# Reshaping a nanobody against a head decoration protein

The target is a head decoration protein from Caulobacteraceae, or possibly one domain of it: MDVVKFTKPRTEGDLIAMELEPNYCRDEVTYLAGSGSIRAIAQFAVLGAILTGTPTVSAAAAVSPNGGTPGNGAVGSLTADAGAMEGVYQVLIIEPAANGGTFEVQRPDGTVDGAGVIGTAYNGMINFTLADGANDFVSGDRIAITVDYPLTGARKFAAIDFSAANGLQNAAGIAPKAYSVPDGSDLTGVALRRGPMLVRAEELAWPAGATADQKAGATAQLASLGIVVRTSG

The starting binder is a 118-residue nanobody: QVQLQESGGGLVQPGGSLRLSCIASGRTSNINVMGWFRQVPGKERTFVSGIWWNSRRTYYVNSVKGRFTISRDRAKNTVYLQMNSLKPEDTAVYYCAAFDFLEEKRYWGQGTQVTVSS

Predicted structure:
């Protein structure tokens, strides 16, 4: 580094507009070791996590829009792929079940995981077969499917990496300060892990070259943790 | 200004249940989050549970997960805390809180005593 730029250090109050309870919203986490060099984590970096261990997956009862009566077919053979995005997926019924209906699977960040057919195995980040039941599914019916990973010991954090496939591509928190993680050694630090919390969008640090769509997706993932990202004023 | 009024505290045996209520009044249109905190004498007030007013998304400290349920009724401007399987360590003054994220303001109720003892 040939040039040192001196700027006023930012404080957590520059990022965090409101936080209900730091002892609830923050965790001690493991930051991923450097590989061949120190791993720099920028102040206010959006973090991803390497997702290890077997996720638990569960399906909620279907709901219809406006309080209608949804179909009641079961979600069978439900699993998640290794590295599947953590959070709540939505199985949205597109065509009614009466003649073998169709659905779309939406990821926790709002992007499309894929499309499927009732009665046929669906394979995406989550995998299942949606059966038709005594009550047919109708257009607009939704089934929430939750993917959870173990909270302790199974995750290592680093700056979000949108090119990864191991979990680092998905937002899992925010670094409240800069960290320099030694080459070859993990570092214990603090991360903002959940809300209710309001943060200022302009203070977040992103990977170089992050696109507006990537930032929007990560922002939706932070919102699913209860971390609301807003622009000033 | 937002005013918060708690009710529903009392004395209960271990394993028992209580339901706390908190009615919000005044300029409540900007409230984003409501929740419950508790305080044991001589200790700091601690978070128990919270709920996003519009989305109904809920949050719980681990020590109450599965035993406590937060809910709300928007028509009545009321948040509830259903407390089941109560333990002596749940004994505290319980405070209702409301949070206006736009104005960055926090409001507190006066508290209601919950006592869990044999």
């Amino acid at each position: 580094m040939d040039v040192v730029k001196f700027t006023k250090p930012r404080t957590e109050g520059d990022l965090i507009a409101m936080e209900l309870e730091p002892n609830y919203c923050r965790d001690e986490v493991t930051y991923l070791a450097g590989s061949g060099s120190i791993r720099a984590i920028a102040q206010f970096a959006v973090l991803g996590a390497i997702l290890t261990g077997t996720p638990t997956v569960s399906a909620a009862a279907a709901v219809s829009p406006n309080g209608g009566t949804p179909g009641n077919g079961a979600v069978g053979s439900l699993t998640a792929d290794a590295g599947a995005m953590e959070g709540v997926y939505q199985v949205l019924i597109i065509e009614p079940a009466a003649n073998g209906g169709t659905f779309e699977v939406q990821r926790p960040d709002g992007t499309v995981d894929g499309a499927g057919v009732i009665g046929t195995a669906y394979n995406g980040m989550i995998n299942f077969t949606l059966a038709d039941g005594a009550n047919d599914f109708v257009s607009g019916d939704r089934i929430a499917i939750t993917v959870d990973y173990p909270l302790t010991g199974a995750r290592k954090f680093a700056a979000i990496d949108f090119s990864a496939a191991n979990g680092l591509q998905n937002a899992a928190g925010i670094a409240p300060k800069a960290y320099s993680v030694p080459d070859g050694s993990d570092l214990t630090g603090v991360a903002l892990r959940r809300g209710p919390m309001l943060v200022r969008a302009e203070e977040l640090a992103w990977p170089a070259g992050a696109t507006a769509d990537q930032k929007a997706g990560a922002t939706a993932q932070l919102a699913s943790l209860g971390i609301v990202v807003r622009t000033s004023g | 200004q937002v005013q918060l009024q708690e009710s529903g505290g009392g004395l209960v045996q271990p394993g028992g249940s209580l339901r706390l209520s908190c009615i919000a009044s005044g300029r409540t249109s900007n409230i984003n989050v409501m929740g419950w905190f508790r305080q044991v004498p001589g200790k700091e007030r601690t978070f128990v549970s919270g709920i996003w007013w519009n989305s109904r998304r809920t949050y719980y400290v681990n020590s109450v997960k599965g035993r406590f349920t937060i809910s709300r009724d928007r028509a009545k401007n009321t948040v509830y805390l259903q407390m089941n399987s109560l333990k002596p360590e749940d004994t505290a003054v319980y405070y209702c809180a409301a949070f206006d994220f736009l104005e960055e303001k926090r409001y507190w109720g006066q508290g209601t005593q919950v006592t869990v003892s044999s």

Residues are numbered sequentially along each chain, without an antibody numbering scheme. All structures and binding outcomes here are computed rather than measured.

The target site is largely hydrophobic, with Met18, Leu20, Tyr24, Pro196, Leu198 and Val228 alongside the charged Arg200. The nanobody meets it with Val33 from CDR1, Phe47 from the framework, Trp52, Arg57 and Tyr59 from CDR2, and Phe99, Phe101, Glu104 and Arg106 from CDR3.

## Trial 1: Y59R

The substitution is Y59R, and predicted binding weakens relative to the starting design. The binder's Tyr59 rests against target Tyr24, Gly195, Pro196 and Gly226, whereas the arginine variant cannot be placed reliably. A flexible, charged side chain probably suits this uncharged patch less than a flat ring does. Tyr59 stays.

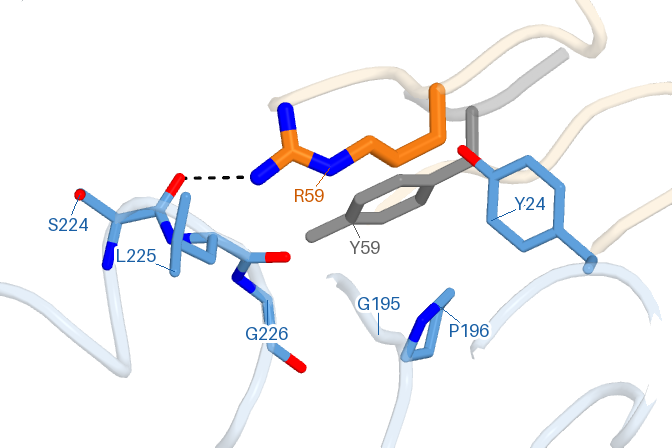
Y59R near target Tyr24, Gly195 and Pro196, with the old side chain gray, the new one orange and target residues blue. The close-ups each come from a single predicted structure, whose polar contacts are dashed; the text follows the consensus of the predictions, so the two can differ.

## Trial 2: F101L

Under F101L, predicted affinity moves downward from the starting design. The binder's Phe101 reaches target Met18, Leu20, Pro196, Met197 and Leu198. Leucine is also hydrophobic but may be too small to span them, although the variant's position is uncertain. Phe101 stays.

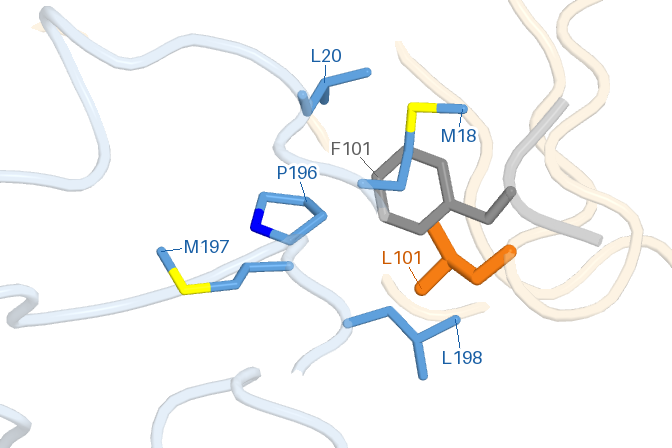
F101L beside target Met18, Leu20, Pro196, Met197 and Leu198.

## Trial 3: W52Y

The W52Y variant is expected to bind more tightly than the starting design. Like tryptophan, tyrosine lies against target Pro196 and Val228, but it also touches Gly226 and hydrogen-bonds to the backbone of Met197 and Gly226. A slimmer ring with a polar tip may simply fit better here. W52Y is carried forward.

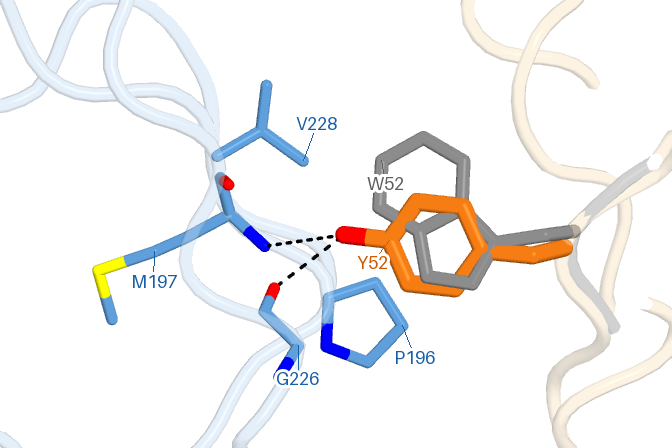
W52Y among target Pro196, Met197, Gly226 and Val228.

## Trial 4: Y52W and F99T

Set against the best design so far, the variant with Y52W and F99T binds far more weakly in the prediction. No reliable complex emerges. Restoring tryptophan undoes the previous gain, while threonine offers less hydrophobic surface to target Met18 and Leu20 than phenylalanine does. Both may contribute, and neither is kept.

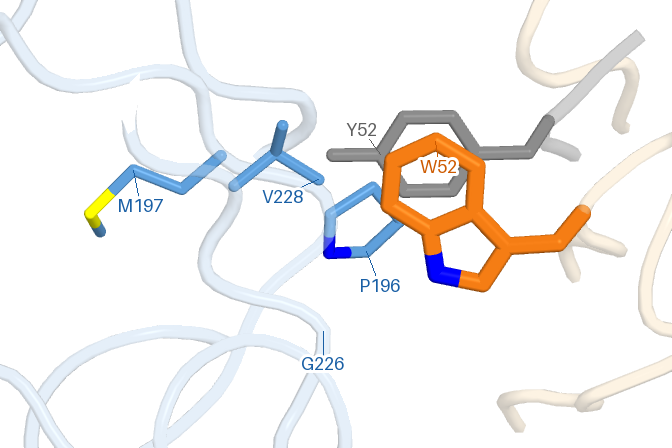
Y52W with target Pro196, Met197, Gly226 and Val228.

## Trial 5: Y52F and F101L

Applied to the best design so far, Y52F and F101L are predicted to be strongly detrimental. Y52F removes the hydroxyl available to the target backbone, and F101L, already unfavorable alone, removes the ring lying against target Met18, Met197 and Leu198. The new contacts are uncertain, and the pair is dropped.

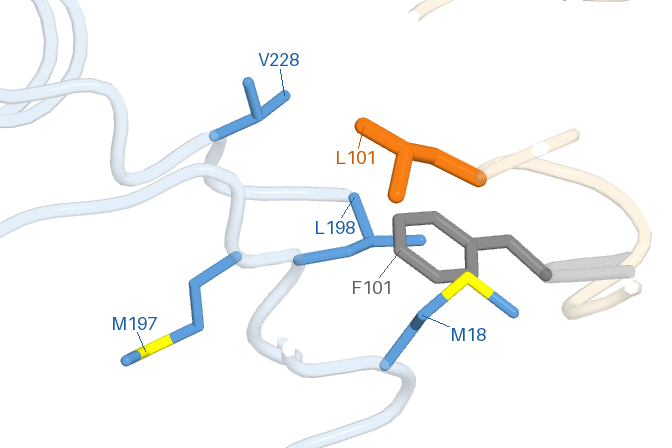
F101L near target Met18, Met197, Leu198 and Val228.

## Trial 6: Y52H and E104I

With Y52H and E104I, computed binding weakens relative to the best design so far. The binder's Glu104 forms salt bridges with target Arg200 and Arg230, which isoleucine cannot make, and histidine has a shorter reach than tyrosine. Without a dependable structure or separate tests, either could be responsible. Both are discarded.

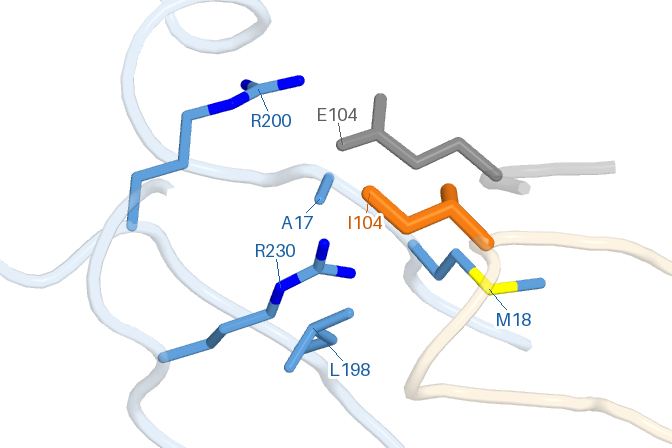
E104I beside target Ala17, Met18, Arg200 and Arg230.

## Trial 7: R57Q

Under R57Q, predicted affinity moves far above that of the best design so far. Arginine hydrogen-bonds to the backbone of target Ala223, while glutamine bonds to that of neighboring Ser224. Elsewhere, binder Phe37 loses contact with target Leu20.

These shifts hardly explain so large a gain. Perhaps a shorter, neutral side chain sits more comfortably against this helix. R57Q joins W52Y.

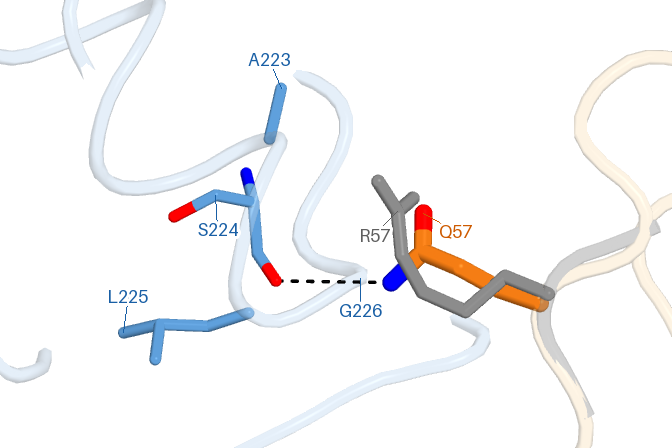
R57Q alongside target Ala223, Ser224, Leu225 and Gly226.

## Trial 8: Y52R and D100I

The variant with Y52R and D100I is expected to bind far less tightly than the best design so far, and its placement is unresolved. Arginine brings a charge to where tyrosine meets target Pro196 and Val228. The binder's Asp100 only grazes target Met18, but replacing it might disturb CDR3. Neither substitution is kept.

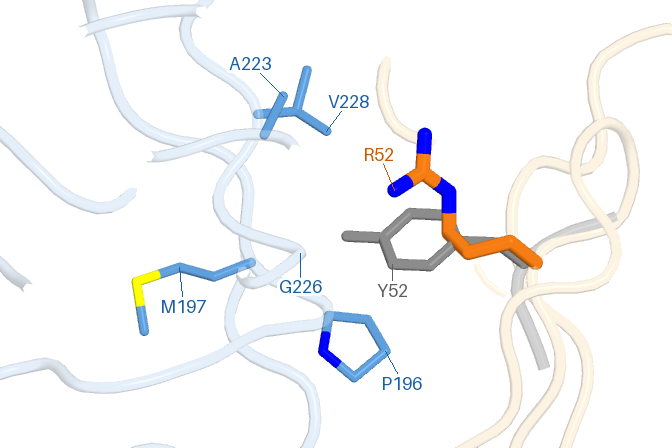
Y52R near target Pro196, Met197, Gly226 and Val228.

## Trial 9: F99L and K105Y

Compared with the best design so far, the variant with F99L and K105Y is modelled as the tighter binder. Leucine keeps phenylalanine's contacts with target Met18 and Leu20, and tyrosine, like lysine, only brushes Met18. Binder Phe37 regains target Leu20, while binder Phe101 loses target Met197.

Subtle repacking may be responsible, but neither substitution can take the credit alone. Both are carried forward.

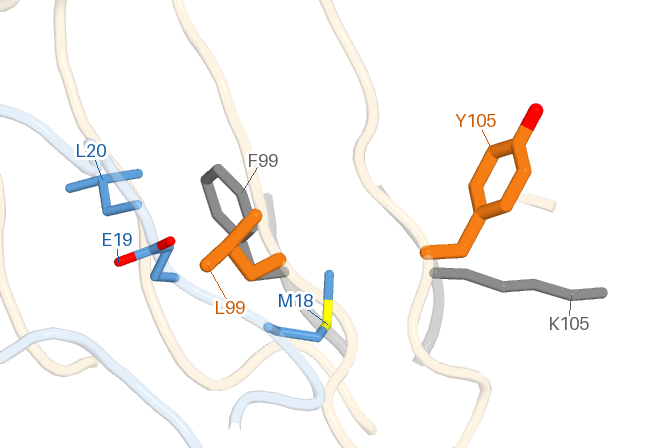
F99L and K105Y with target Met18, Glu19 and Leu20.

## Trial 10: L99I and F101L

Together, L99I and F101L are predicted to be very harmful to the best design so far. The variant has no trustworthy placement. F101L again removes a ring, here from target Met18, Leu198 and Val228, and isoleucine's branching near the backbone may fit poorly beside target Met18 and Leu20. The pair is dropped.

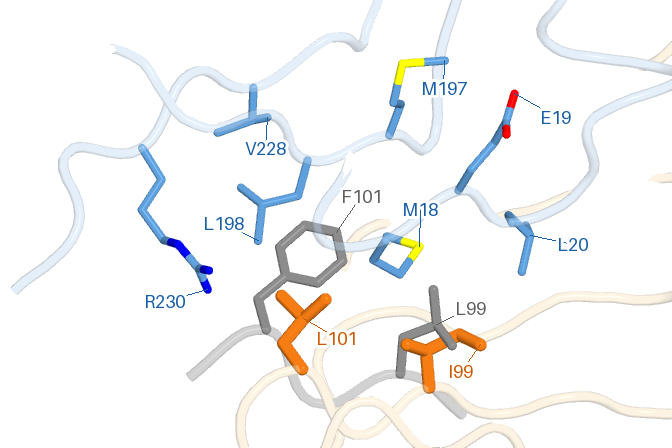
L99I and F101L near target Met18, Leu20, Leu198 and Val228.

## Trial 11: D100L

The substitution is D100L, and predicted binding weakens greatly relative to the best design so far. The contacts do not explain this: binder Asp100 scarcely meets target Met18, and the variant cannot be positioned with confidence. Aspartate may support the shape of CDR3, which would also fit trial 8. Asp100 stays.

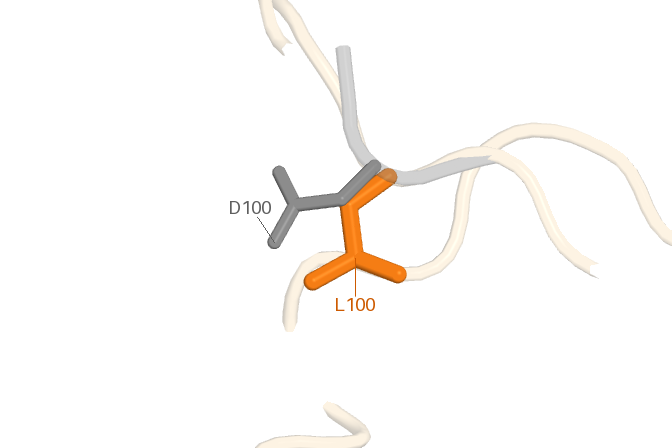
D100L laid onto the earlier design's pose, with no target residue close enough to draw.

## Trial 12: N32S

Under N32S, computed affinity hardly moves from that of the best design so far. Neither side chain makes lasting contact with the target. Binder Phe37 picks up target Glu21 and binder Phe101 picks up target Met197, with no evident benefit. Asn32 is retained.

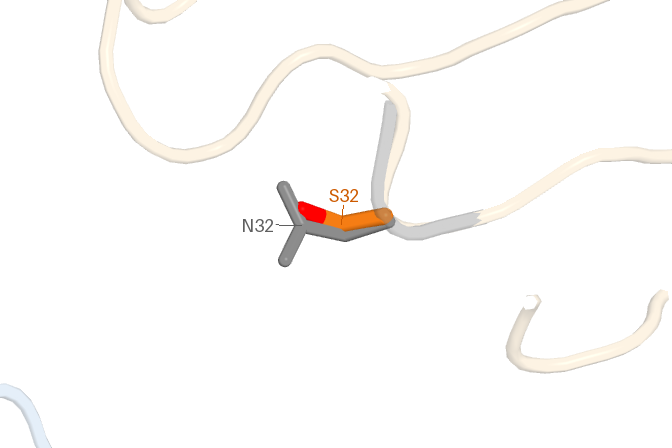
N32S, with no target residue near enough to show.

## Trial 13: V33F and Y105H

The variant with V33F and Y105H is expected to bind much less tightly than the best design so far. Phenylalanine touches target Leu20 and Pro196 just as valine does, and position 105 still skims target Met18. Binder Tyr59 and Val61 even gain contacts with target Gly226 and Tyr24, respectively.

The contacts leave the loss unexplained, though crowding at position 33 is one possibility. Both substitutions are discarded.

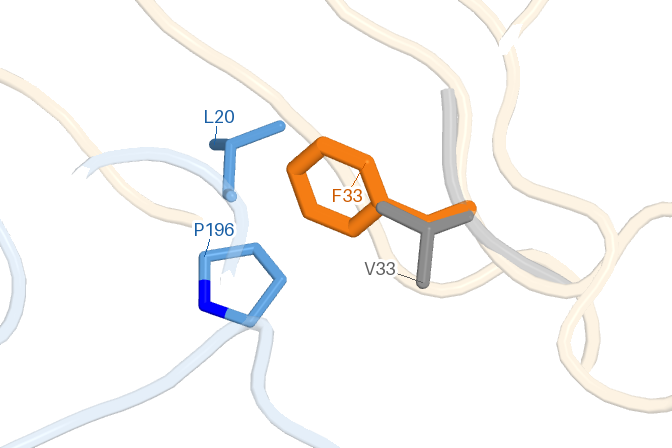
V33F beside target Leu20 and Pro196, with the old binder laid onto the new pose.

## Trial 14: G50I and Y52F

Against the best design so far, the variant with G50I and Y52F is computed to be far weaker, and its binding position is unclear. Binder Gly50 lies just within reach of target Leu20 and may leave no room for isoleucine. Phenylalanine also lacks tyrosine's hydrogen-bonding hydroxyl. The effects cannot be separated, and neither is kept.

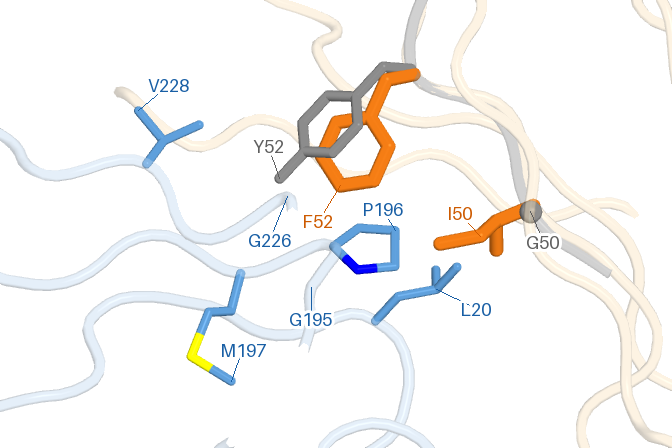
G50I and Y52F laid onto the earlier design's pose, near target Leu20, Pro196, Met197 and Gly226.

## Trial 15: M34T and Y59F

Applied to the best design so far, M34T and Y59F are predicted to be beneficial. Phenylalanine keeps tyrosine's contacts with target Tyr24, Gly195 and Pro196 and recovers Gly226, suggesting that a ring is enough here. Position 34 has no stable target contact before or after, but could act indirectly. Both are carried forward, with their separate contributions unknown.

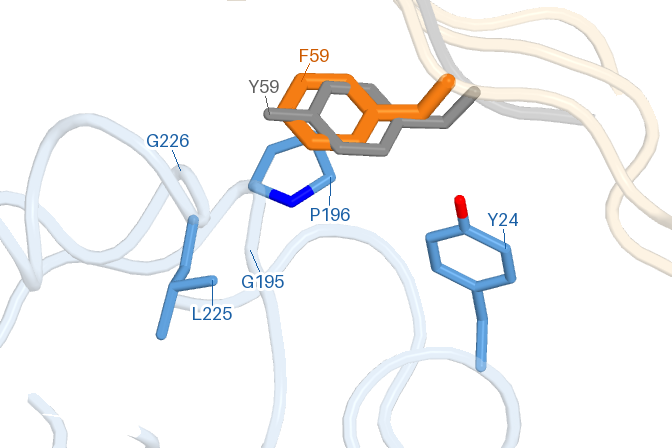
Y59F among target Tyr24, Gly195, Pro196 and Gly226.

## Trial 16: Y52I

With Y52I, predicted binding is essentially unchanged relative to the best design so far. Isoleucine still meets target Pro196 and Gly226 but gives up Val228 and the backbone hydrogen bonds. Meanwhile, binder Gln57 gains a hydrogen bond to the backbone of target Ala223, and binder Phe59 reaches target Leu225.

These gains may compensate, so tyrosine's hydrogen bonds appear dispensable in this design. With no improvement, Tyr52 stays.

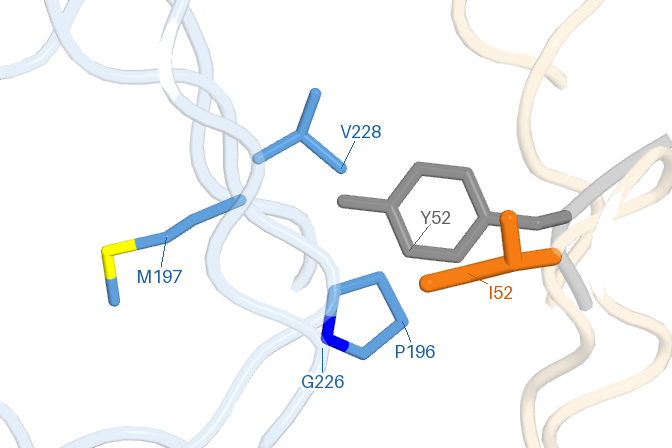
Y52I with target Pro196, Met197, Gly226 and Val228.

## Trial 17: G50K and L99M

Under G50K and L99M, modelled affinity falls far below that of the best design so far, and no convincing complex forms. Lysine may force bulk and charge against target Leu20, while methionine could disturb leucine's fit along target Met18, Glu19 and Leu20. Neither is kept.

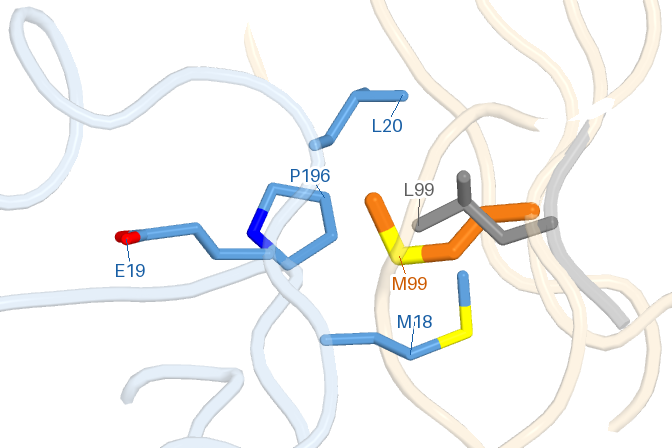
L99M laid onto the earlier design's pose, near target Met18, Glu19, Leu20 and Pro196.

## The final design

The best design overall comes from trial 15 and carries M34T, W52Y, R57Q, Y59F, F99L and K105Y. It is predicted to bind far better than the start, with a confidently modelled interface.

Its sequence is: QVQLQESGGGLVQPGGSLRLSCIASGRTSNINVTGWFRQVPGKERTFVSGIYWNSRQTFYVNSVKGRFTISRDRAKNTVYLQMNSLKPEDTAVYYCAALDFLEEYRYWGQGTQVTVSS

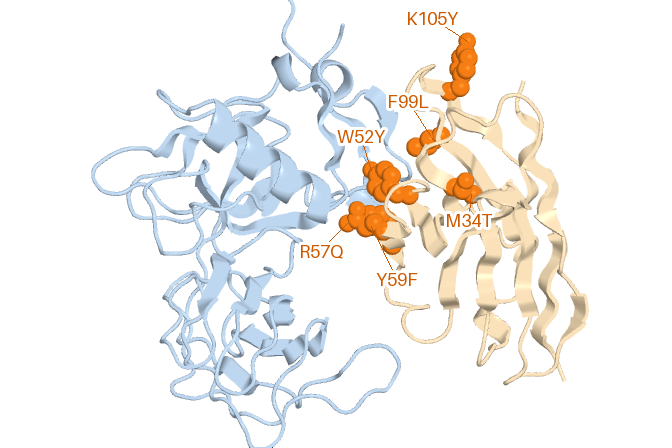
The final complex, with the target pale blue, the binder pale orange and side chains that differ from the start as orange spheres.

## What this target wants

The predictions favor a hydrophobic center. Binder Val33, Phe37, Phe47 and Leu99 gather around target Leu20, while binder Phe101 covers target Met18, Leu198 and Val228. Its ring looks worth keeping, since every variant with leucine there fares worse.

In CDR2, the predictions favor an aromatic ring at binder position 59, facing target Tyr24 and Pro196. At position 52, tyrosine beats tryptophan, and isoleucine does about as well as tyrosine in the final design. At position 57, glutamine is strongly preferred to arginine and bonds to the backbone of target Ser224.

Polar contacts complete the modelled interface: binder Glu104 pairs with target Arg200 and Arg230, and binder Arg106 bonds to the backbone of target Glu19 and Leu20.

The predictions argue against arginine at binder position 59 and leucine in place of Asp100, despite that aspartate's minimal contact. Bulky side chains at positions 33 and 50 and loss of the charge at 104 also look risky, though each appears only alongside another substitution.